# Mutational analysis of a minibinder against ADP-ribosyl cyclase/cyclic ADP-ribose hydrolase

The target is an ADP-ribosyl cyclase/cyclic ADP-ribose hydrolase from rosids.

Target sequence: MAASSSSSSSSSSREKYEVFLSFRGEDTRDGFIGHIYNGLCQKHILIYKDDEYLEGGLDVSEIMEAIRGSKICITVFSKDFASSTWCLDEVIRIHECERNGNDVISIFYGIEPFMARKQEENYAVSFNKYEQCFEDNMDKVQQWRDALSKVTGSK

Starting binder sequence: SKRLMKAVLEVIKEPFKEDLEEELKKLEKEEDKKKKPNKIYIYVKNGKGNRYWYNKFVIFKNQ

The two are predicted to dock like this:
Amino acid sequence: MAASSSSSSSSSSREKYEVFLSFRGEDTRDGFIGHIYNGLCQKHILIYKDDEYLEGGLDVSEIMEAIRGSKICITVFSKDFASSTWCLDEVIRIHECERNGNDVISIFYGIEPFMARKQEENYAVSFNKYEQCFEDNMDKVQQWRDALSKVTGSK
Amino acid sequence: SKRLMKAVLEVIKEPFKEDLEEELKKLEKEEDKKKKPNKIYIYVKNGKGNRYWYNKFVIFKNQ
């Protein structure tokens, strides 16, 4: 028990991330995410980068705490973002935390905003697939659609 | 707060050129499918419910 060097500050908001970054890694391998991450780190801004494929990351409850604690939540909407249910679930979580005073930034990277807001083109392909399995998934599919619409400009 | 949002937005937009027409003409002359320009739009919802577009049509810089 040698690690008792007064690290008991975990119960406060002082360890909260300032920025939460949600993205689909496969769509953003051109260095855009790295640029955001490194640029904010150089400004000494605490940023959590939630990479679905490259890191084990936090579990779901820890991710929710990171989102709730962040002052700004950034979602990078890319061409195939909706093909990842992990990414879609994060949009639900970010939308649910908006009422806590979080600022939300939606970046439309290589897509038009209507694609995400209305789930058209590549997003429609993903949602058509989800709706084909719809009987046990219908409530979830509606949650995803609602969250996308609201985070990207609805209301 | 406002200082944090300003810093974040400046980092996001830094790699993009804000004067797009000249760059688009150069890319059209090159006619490379792998080098097509990327567009970026930025939409902000602040914690007070204000909503605004902080966007430009931009060309992603190639290295």

All structures and effects on binding are computed predictions, presumably reasonable but not measured.

## The first strand and the helix

Round 1 mutates binder Ile40 to Val, and predicted binding is weakened relative to the starting design. From the first strand, Ile40 rests against target Phe32 and Ile107, whereas Val meets target Tyr109 instead. One carbon shorter, it probably cannot reach far enough into this hydrophobic patch. Ile40 stays.

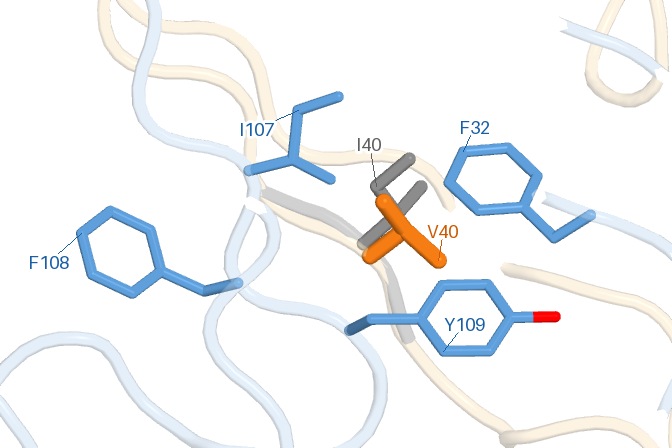
Binder Ile40 to Val, with the old side chain in gray, the new one in orange, and target Phe32, Ile107, Phe108 and Tyr109 in blue. The close-ups each come from a single predicted structure, whose polar contacts are dashed; some don't hold up in repeat predictions, and the text doesn't count them.

Following mutation of Pro15 to Ala in round 2, the binder is predicted to bind more tightly than the starting design. This helix position, which touched only target His35, now also meets Phe32 and Ile36. Binder Glu18 gains a hydrogen bond to target His35, and binder Asp19 gains one to the backbone of target Phe32, while binder Val11 loses its backbone bond to His35. Proline lacks the amide hydrogen that a regular helix needs, so Ala may let this segment settle better against the target. The mutation is carried forward.

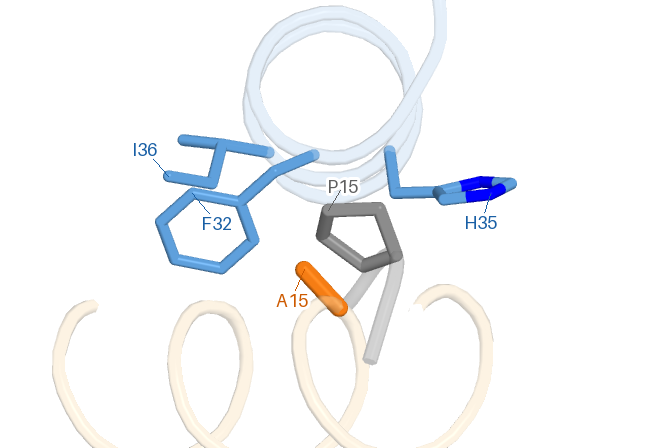
Binder Pro15 to Ala near target Phe32, His35 and Ile36, with the old binder overlaid on the new pose.

In round 3, it would seem that binder Glu18 to Gln leaves predicted affinity where it was. Both side chains lie against target His35 and hydrogen-bond to it, which suggests that this contact needs a polar partner more than a negative charge. Glu18 is retained.

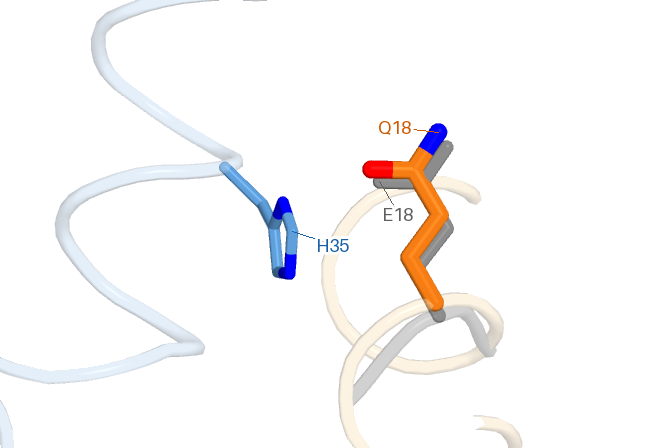
Binder Glu18 to Gln beside target His35.

With binder Met5 to Arg introduced in round 4, modelled affinity holds steady. Met5, early in the helix, contacts target Ile72, Asp103 and Ile105. Arg gives up both isoleucines but forms a salt bridge with Asp103, so the charge pair may offset the lost hydrophobic contact. The mutation is not kept.

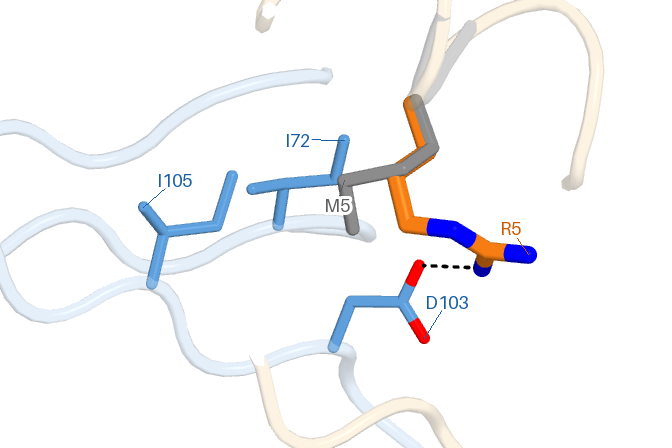
Binder Met5 to Arg with target Ile72, Asp103 and Ile105.

Round 5 compares binder Lys39 to Val plus Tyr43 to Glu with the best design so far, and the computed outcome is flat for binding. Loop position 39 loses its salt bridge to target Glu112, and strand position 43 no longer covers target Thr152 and Gly153. Their backbone hydrogen bonds, to target Gly110 and Ser106 respectively, survive. New contacts, including those of binder Pro37 with target Tyr109 and Gly110, may compensate. Neither mutation is carried forward.

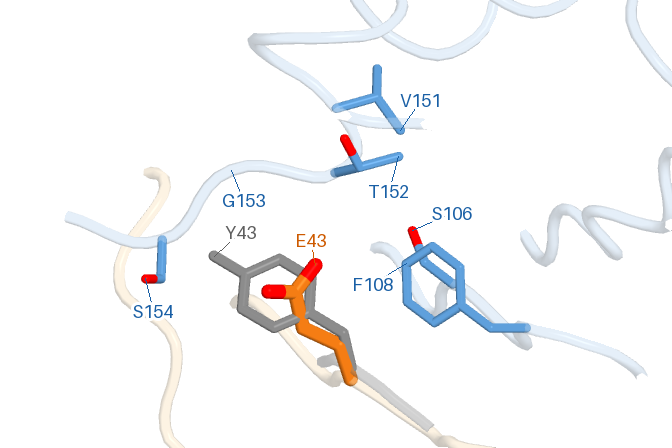
Binder Tyr43 to Glu near target Ser106, Phe108, Thr152 and Gly153.

Round 6 mutates binder Ile40 to Leu, and predicted binding is unchanged. Leu preserves the contacts with target Phe32 and Ile107 and adds Tyr109. Taken with the Val result, this suggests that the reach of the hydrophobic side chain matters more than where it branches. Ile40 remains.

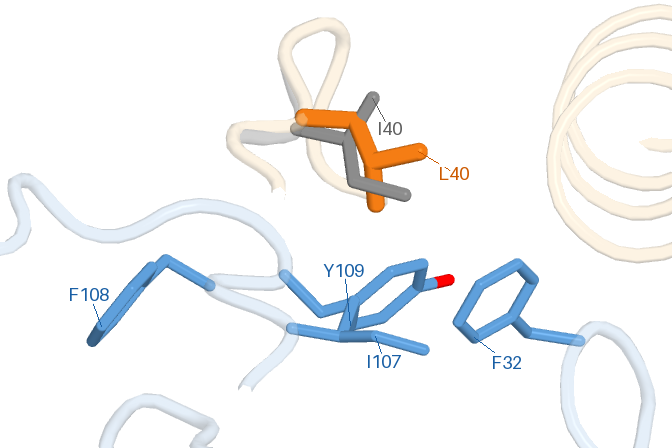
Binder Ile40 to Leu among target Phe32, Ile107, Phe108 and Tyr109.

Following Ala15 to Ser in round 7, the binder is expected to bind about as tightly as the best design so far. Ser fits against the same target residues, Phe32, His35 and Ile36, and adds hydrogen bonds to the backbone of the latter two. These bonds may only repay the cost of removing a hydroxyl from water. Ala15 is kept.

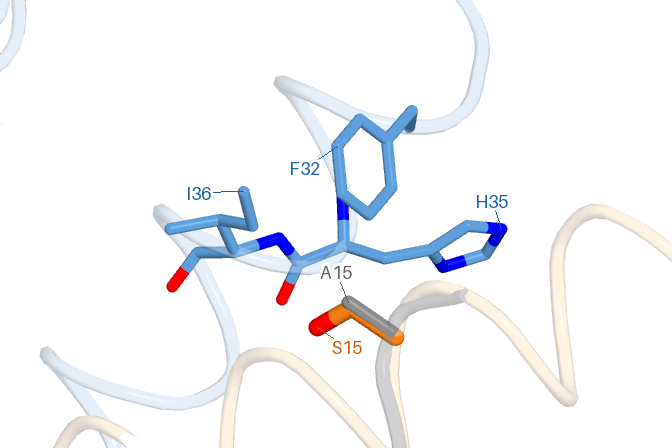
Binder Ala15 to Ser with target Phe32, His35 and Ile36.

In round 8, binder Met5 to Ile together with Ala7 to Lys appears to leave computed affinity at the same level. Ile5 holds on to target Ile72 and Asp103 but loses Ile105, while Lys7, like Ala, only grazes target Lys43 and Ile45. This stretch of helix seems tolerant, although opposing effects could cancel. Neither mutation is adopted.

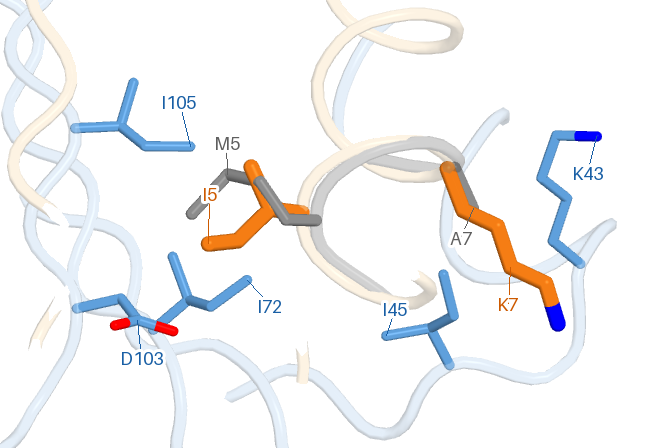
Binder Met5 to Ile and Ala7 to Lys with target Lys43, Ile45, Ile72, Asp103 and Ile105.

With binder Leu4 to Met introduced in round 9, predicted affinity stays level. Both residues lean on target Lys71 and Ile72, and Met exchanges a contact with target Ile45 for one with target Glu18. Either nonpolar side chain apparently serves at this end of the helix, and Leu4 stays.

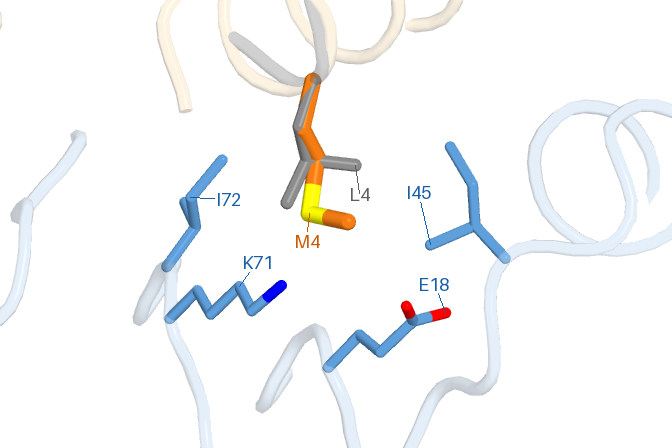
Binder Leu4 to Met near target Glu18, Ile45, Lys71 and Ile72.

Round 10 sets binder Tyr41 to Phe against the best design so far, with a neutral computed outcome for binding. The ring still lies against target Phe108, Glu112 and Pro113, and the backbone still pairs with Phe108. Target Glu112 loses both its hydrogen bond to the hydroxyl and its salt bridge to binder Lys39, suggesting that these polar links add little. Tyr41 is retained.

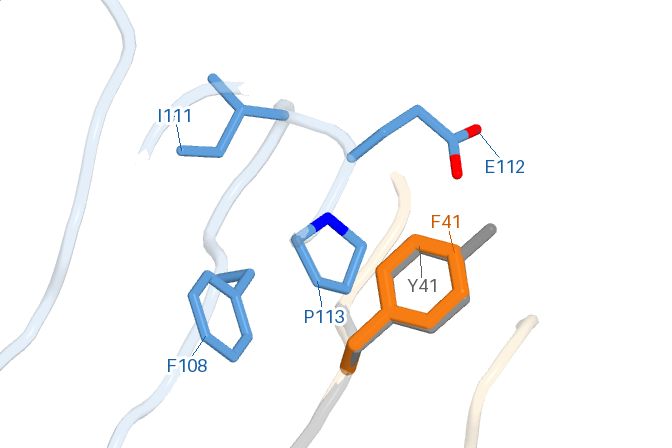
Binder Tyr41 to Phe with target Phe108, Ile111, Glu112 and Pro113.

Round 11 mutates binder Ala15 to Gln, and predicted binding is greatly weakened. Gln hydrogen-bonds to target His35 but loses touch with Phe32 and Ile36. Binder Glu18 and Asp19 also lose their hydrogen bonds to the target. A site that accepts Ala and Ser probably has no room for this longer side chain, which would displace the next turn of the helix. The mutation is discarded.

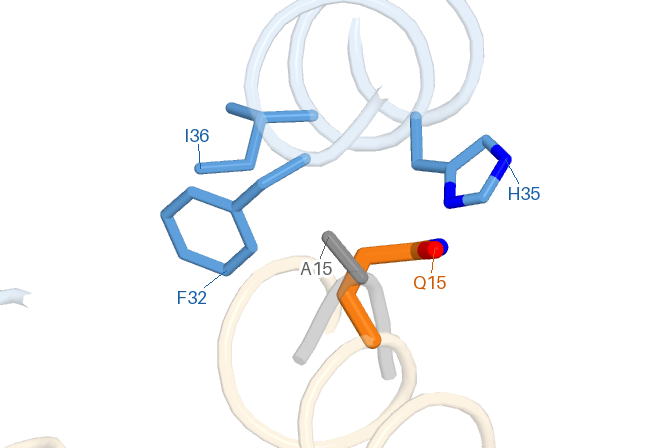
Binder Ala15 to Gln beside target Phe32, His35 and Ile36.

## The N terminus, the second strand and the middle of the helix

Following Ser1 to His and Trp53 to Ile in round 12, the binder is predicted to bind less tightly. His1 makes a hydrogen bond to target Asp103, which Ser only brushed. On the second strand, Trp53 covered target Phe108 and Pro113, whereas Ile merely skims Ser154. Binder Tyr43 picks up the vacated contacts. Loss of the broad indole ring is a plausible cause, but neither mutation is tested alone, and both are dropped.

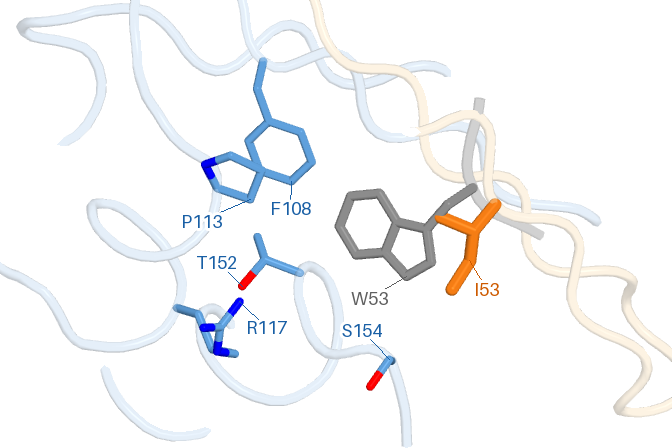
Binder Trp53 to Ile near target Phe108, Pro113 and Ser154.

In round 13, it would seem that binder Ile12 to Ala with Asn38 to Gly leaves modelled affinity lower. In the helix, Ile12 nestles against target Ile105 and Ile107, while Ala scarcely reaches Phe32 and Ile107. In the loop, Gly38 gives up a hydrogen bond to target Tyr109 and contact with Gly110. Either a hydrophobic gap or a looser loop could be responsible, and neither mutation is kept.

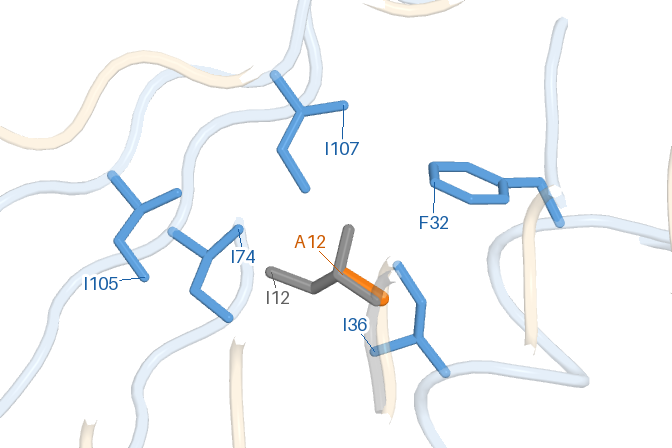
Binder Ile12 to Ala among target Phe32, Ile36, Ile74, Ile105 and Ile107.

With binder Ser1 to Asn and Phe16 to Tyr introduced in round 14, predicted affinity rises. Asn1 makes only glancing contact with target Lys71 and Asp103, and Tyr16 in the helix touches target Phe32 less than Phe did. Elsewhere, binder Lys45 gains a hydrogen bond to the backbone of target Lys150, and binder Tyr43 loses its packing against target Ser106. These contacts do not clearly explain the gain. Both mutations are carried forward in the best design so far.

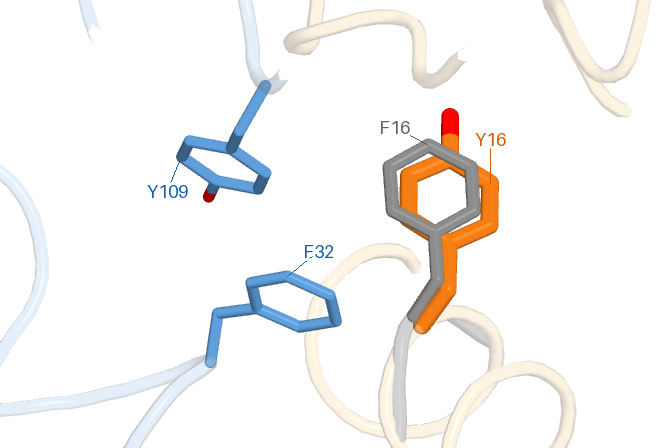
Binder Phe16 to Tyr with target Phe32 and Tyr109.

## The first strand, its flanking loops and the adjacent helix

Round 15 compares binder Tyr43 to Glu plus Lys48 to Gly with this updated design, and the computed outcome is negative for binding. Glu43 keeps the backbone bond to target Ser106 but abandons Thr152 and Gly153. Loop position 48 has no lasting contact with the target as either Lys or Gly, which makes the missing ring the likelier cause. Both mutations are set aside.

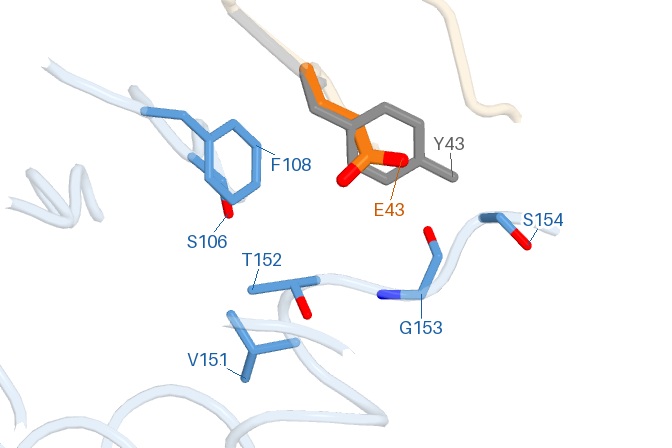
Binder Tyr43 to Glu with target Ser106, Thr152, Gly153 and Ser154.

Round 16 returns binder Tyr16 to Phe, and predicted binding is weakened relative to the best design so far. Phe sits against target Phe32 and Tyr109, where Tyr only grazed Phe32, and the bond from binder Lys45 to target Lys150 disappears. Because binder Asn1 is still present, this reversal isolates a benefit from Tyr16, although the local contacts do not reveal its source. Tyr16 stays.

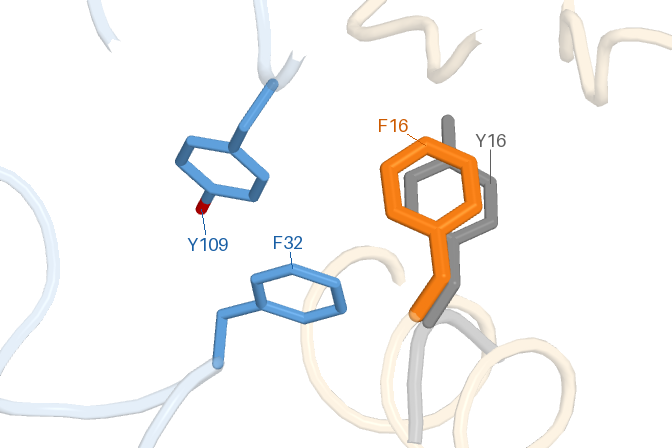
Binder Tyr16 to Phe beside target Phe32 and Tyr109.

Following Tyr43 to Glu alone in round 17, the binder is expected to hold the target less tightly. Backbone pairing with target Ser106 again survives, while contact with Thr152 and Gly153 is lost. Binder Ile40 also shifts from target Phe32 and Ile107 to Tyr109. The ring may help seat the strand, although the neutral result in round 5 suggests that the cost of removing it depends on the rest of the sequence. Tyr43 is retained.

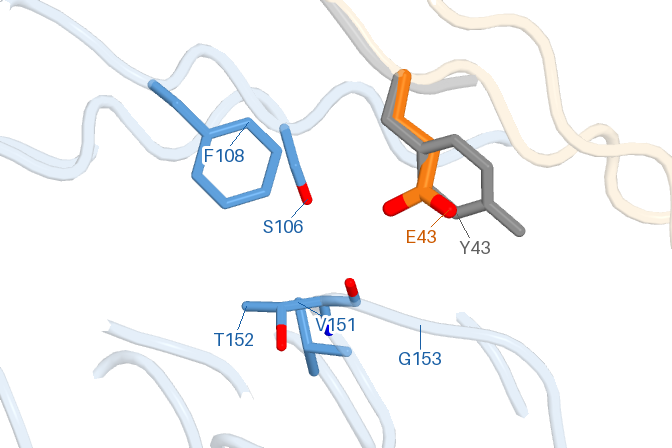
Binder Tyr43 to Glu near target Ser106, Val151, Thr152 and Gly153.

In round 18, binder Asn38 to Phe appears to leave computed affinity lower. Phe still touches target Tyr109 and Gly110 but cannot reproduce the side-chain hydrogen bond to Tyr109, and binder Asp19 loses its bond to the backbone of target Phe32. The Asn38 bond also vanishes in several neutral rounds, so the bulk of Phe in this loop may matter more than that bond. Asn38 is kept.

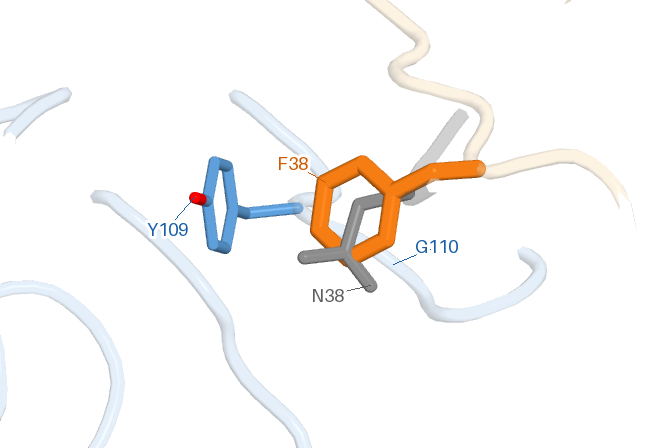
Binder Asn38 to Phe with target Tyr109 and Gly110.

## The whole interface

The best design overall comes from round 14 and carries Ser1 to Asn, Pro15 to Ala and Phe16 to Tyr. It is predicted to bind far better than the starting design, and its interface is modelled with confidence.

Final binder sequence: NKRLMKAVLEVIKEAYKEDLEEELKKLEKEEDKKKKPNKIYIYVKNGKGNRYWYNKFVIFKNQ

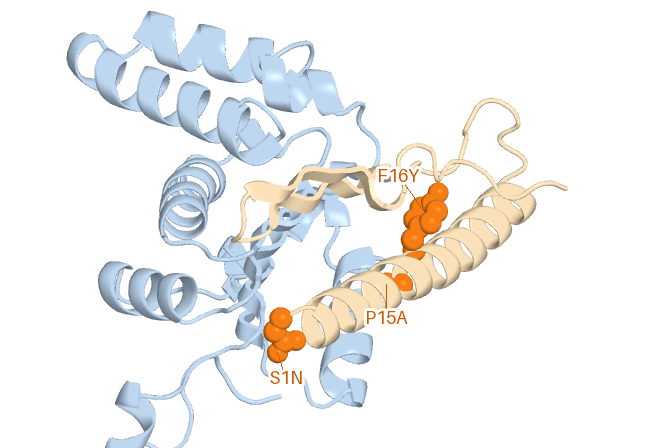
The final complex, with the target in pale blue, the binder in pale orange and the side chains that differ from the start as orange spheres.

The predictions favor a binder that lays a helix across the target's hydrophobic surface, including Phe32, Ile36, Ile72, Ile105 and Ile107. Binder Leu4, Met5, Val8, Val11, Ile12 and Ala15 form this face, with latitude at positions 4 and 5. Binder position 15 needs a small residue, Ala or Ser. Tyr is preferred over Phe at position 16, and either Glu or Gln at position 18 can partner target His35.

The predictions also favor a strand and adjoining loop that pair with the backbone of target Val104, Ser106, Phe108 and Gly110. Here the binder does best with Ile or Leu at position 40 and Tyr at 43, while Tyr and Phe serve equally at 41 and Asn is preferred over Phe at 38. Binder Ile12 and Trp53 seem worth preserving, although that evidence comes from paired mutations. The binder residues to avoid are Pro and especially Gln at position 15, Phe at 38, Val at 40 and Glu at 43.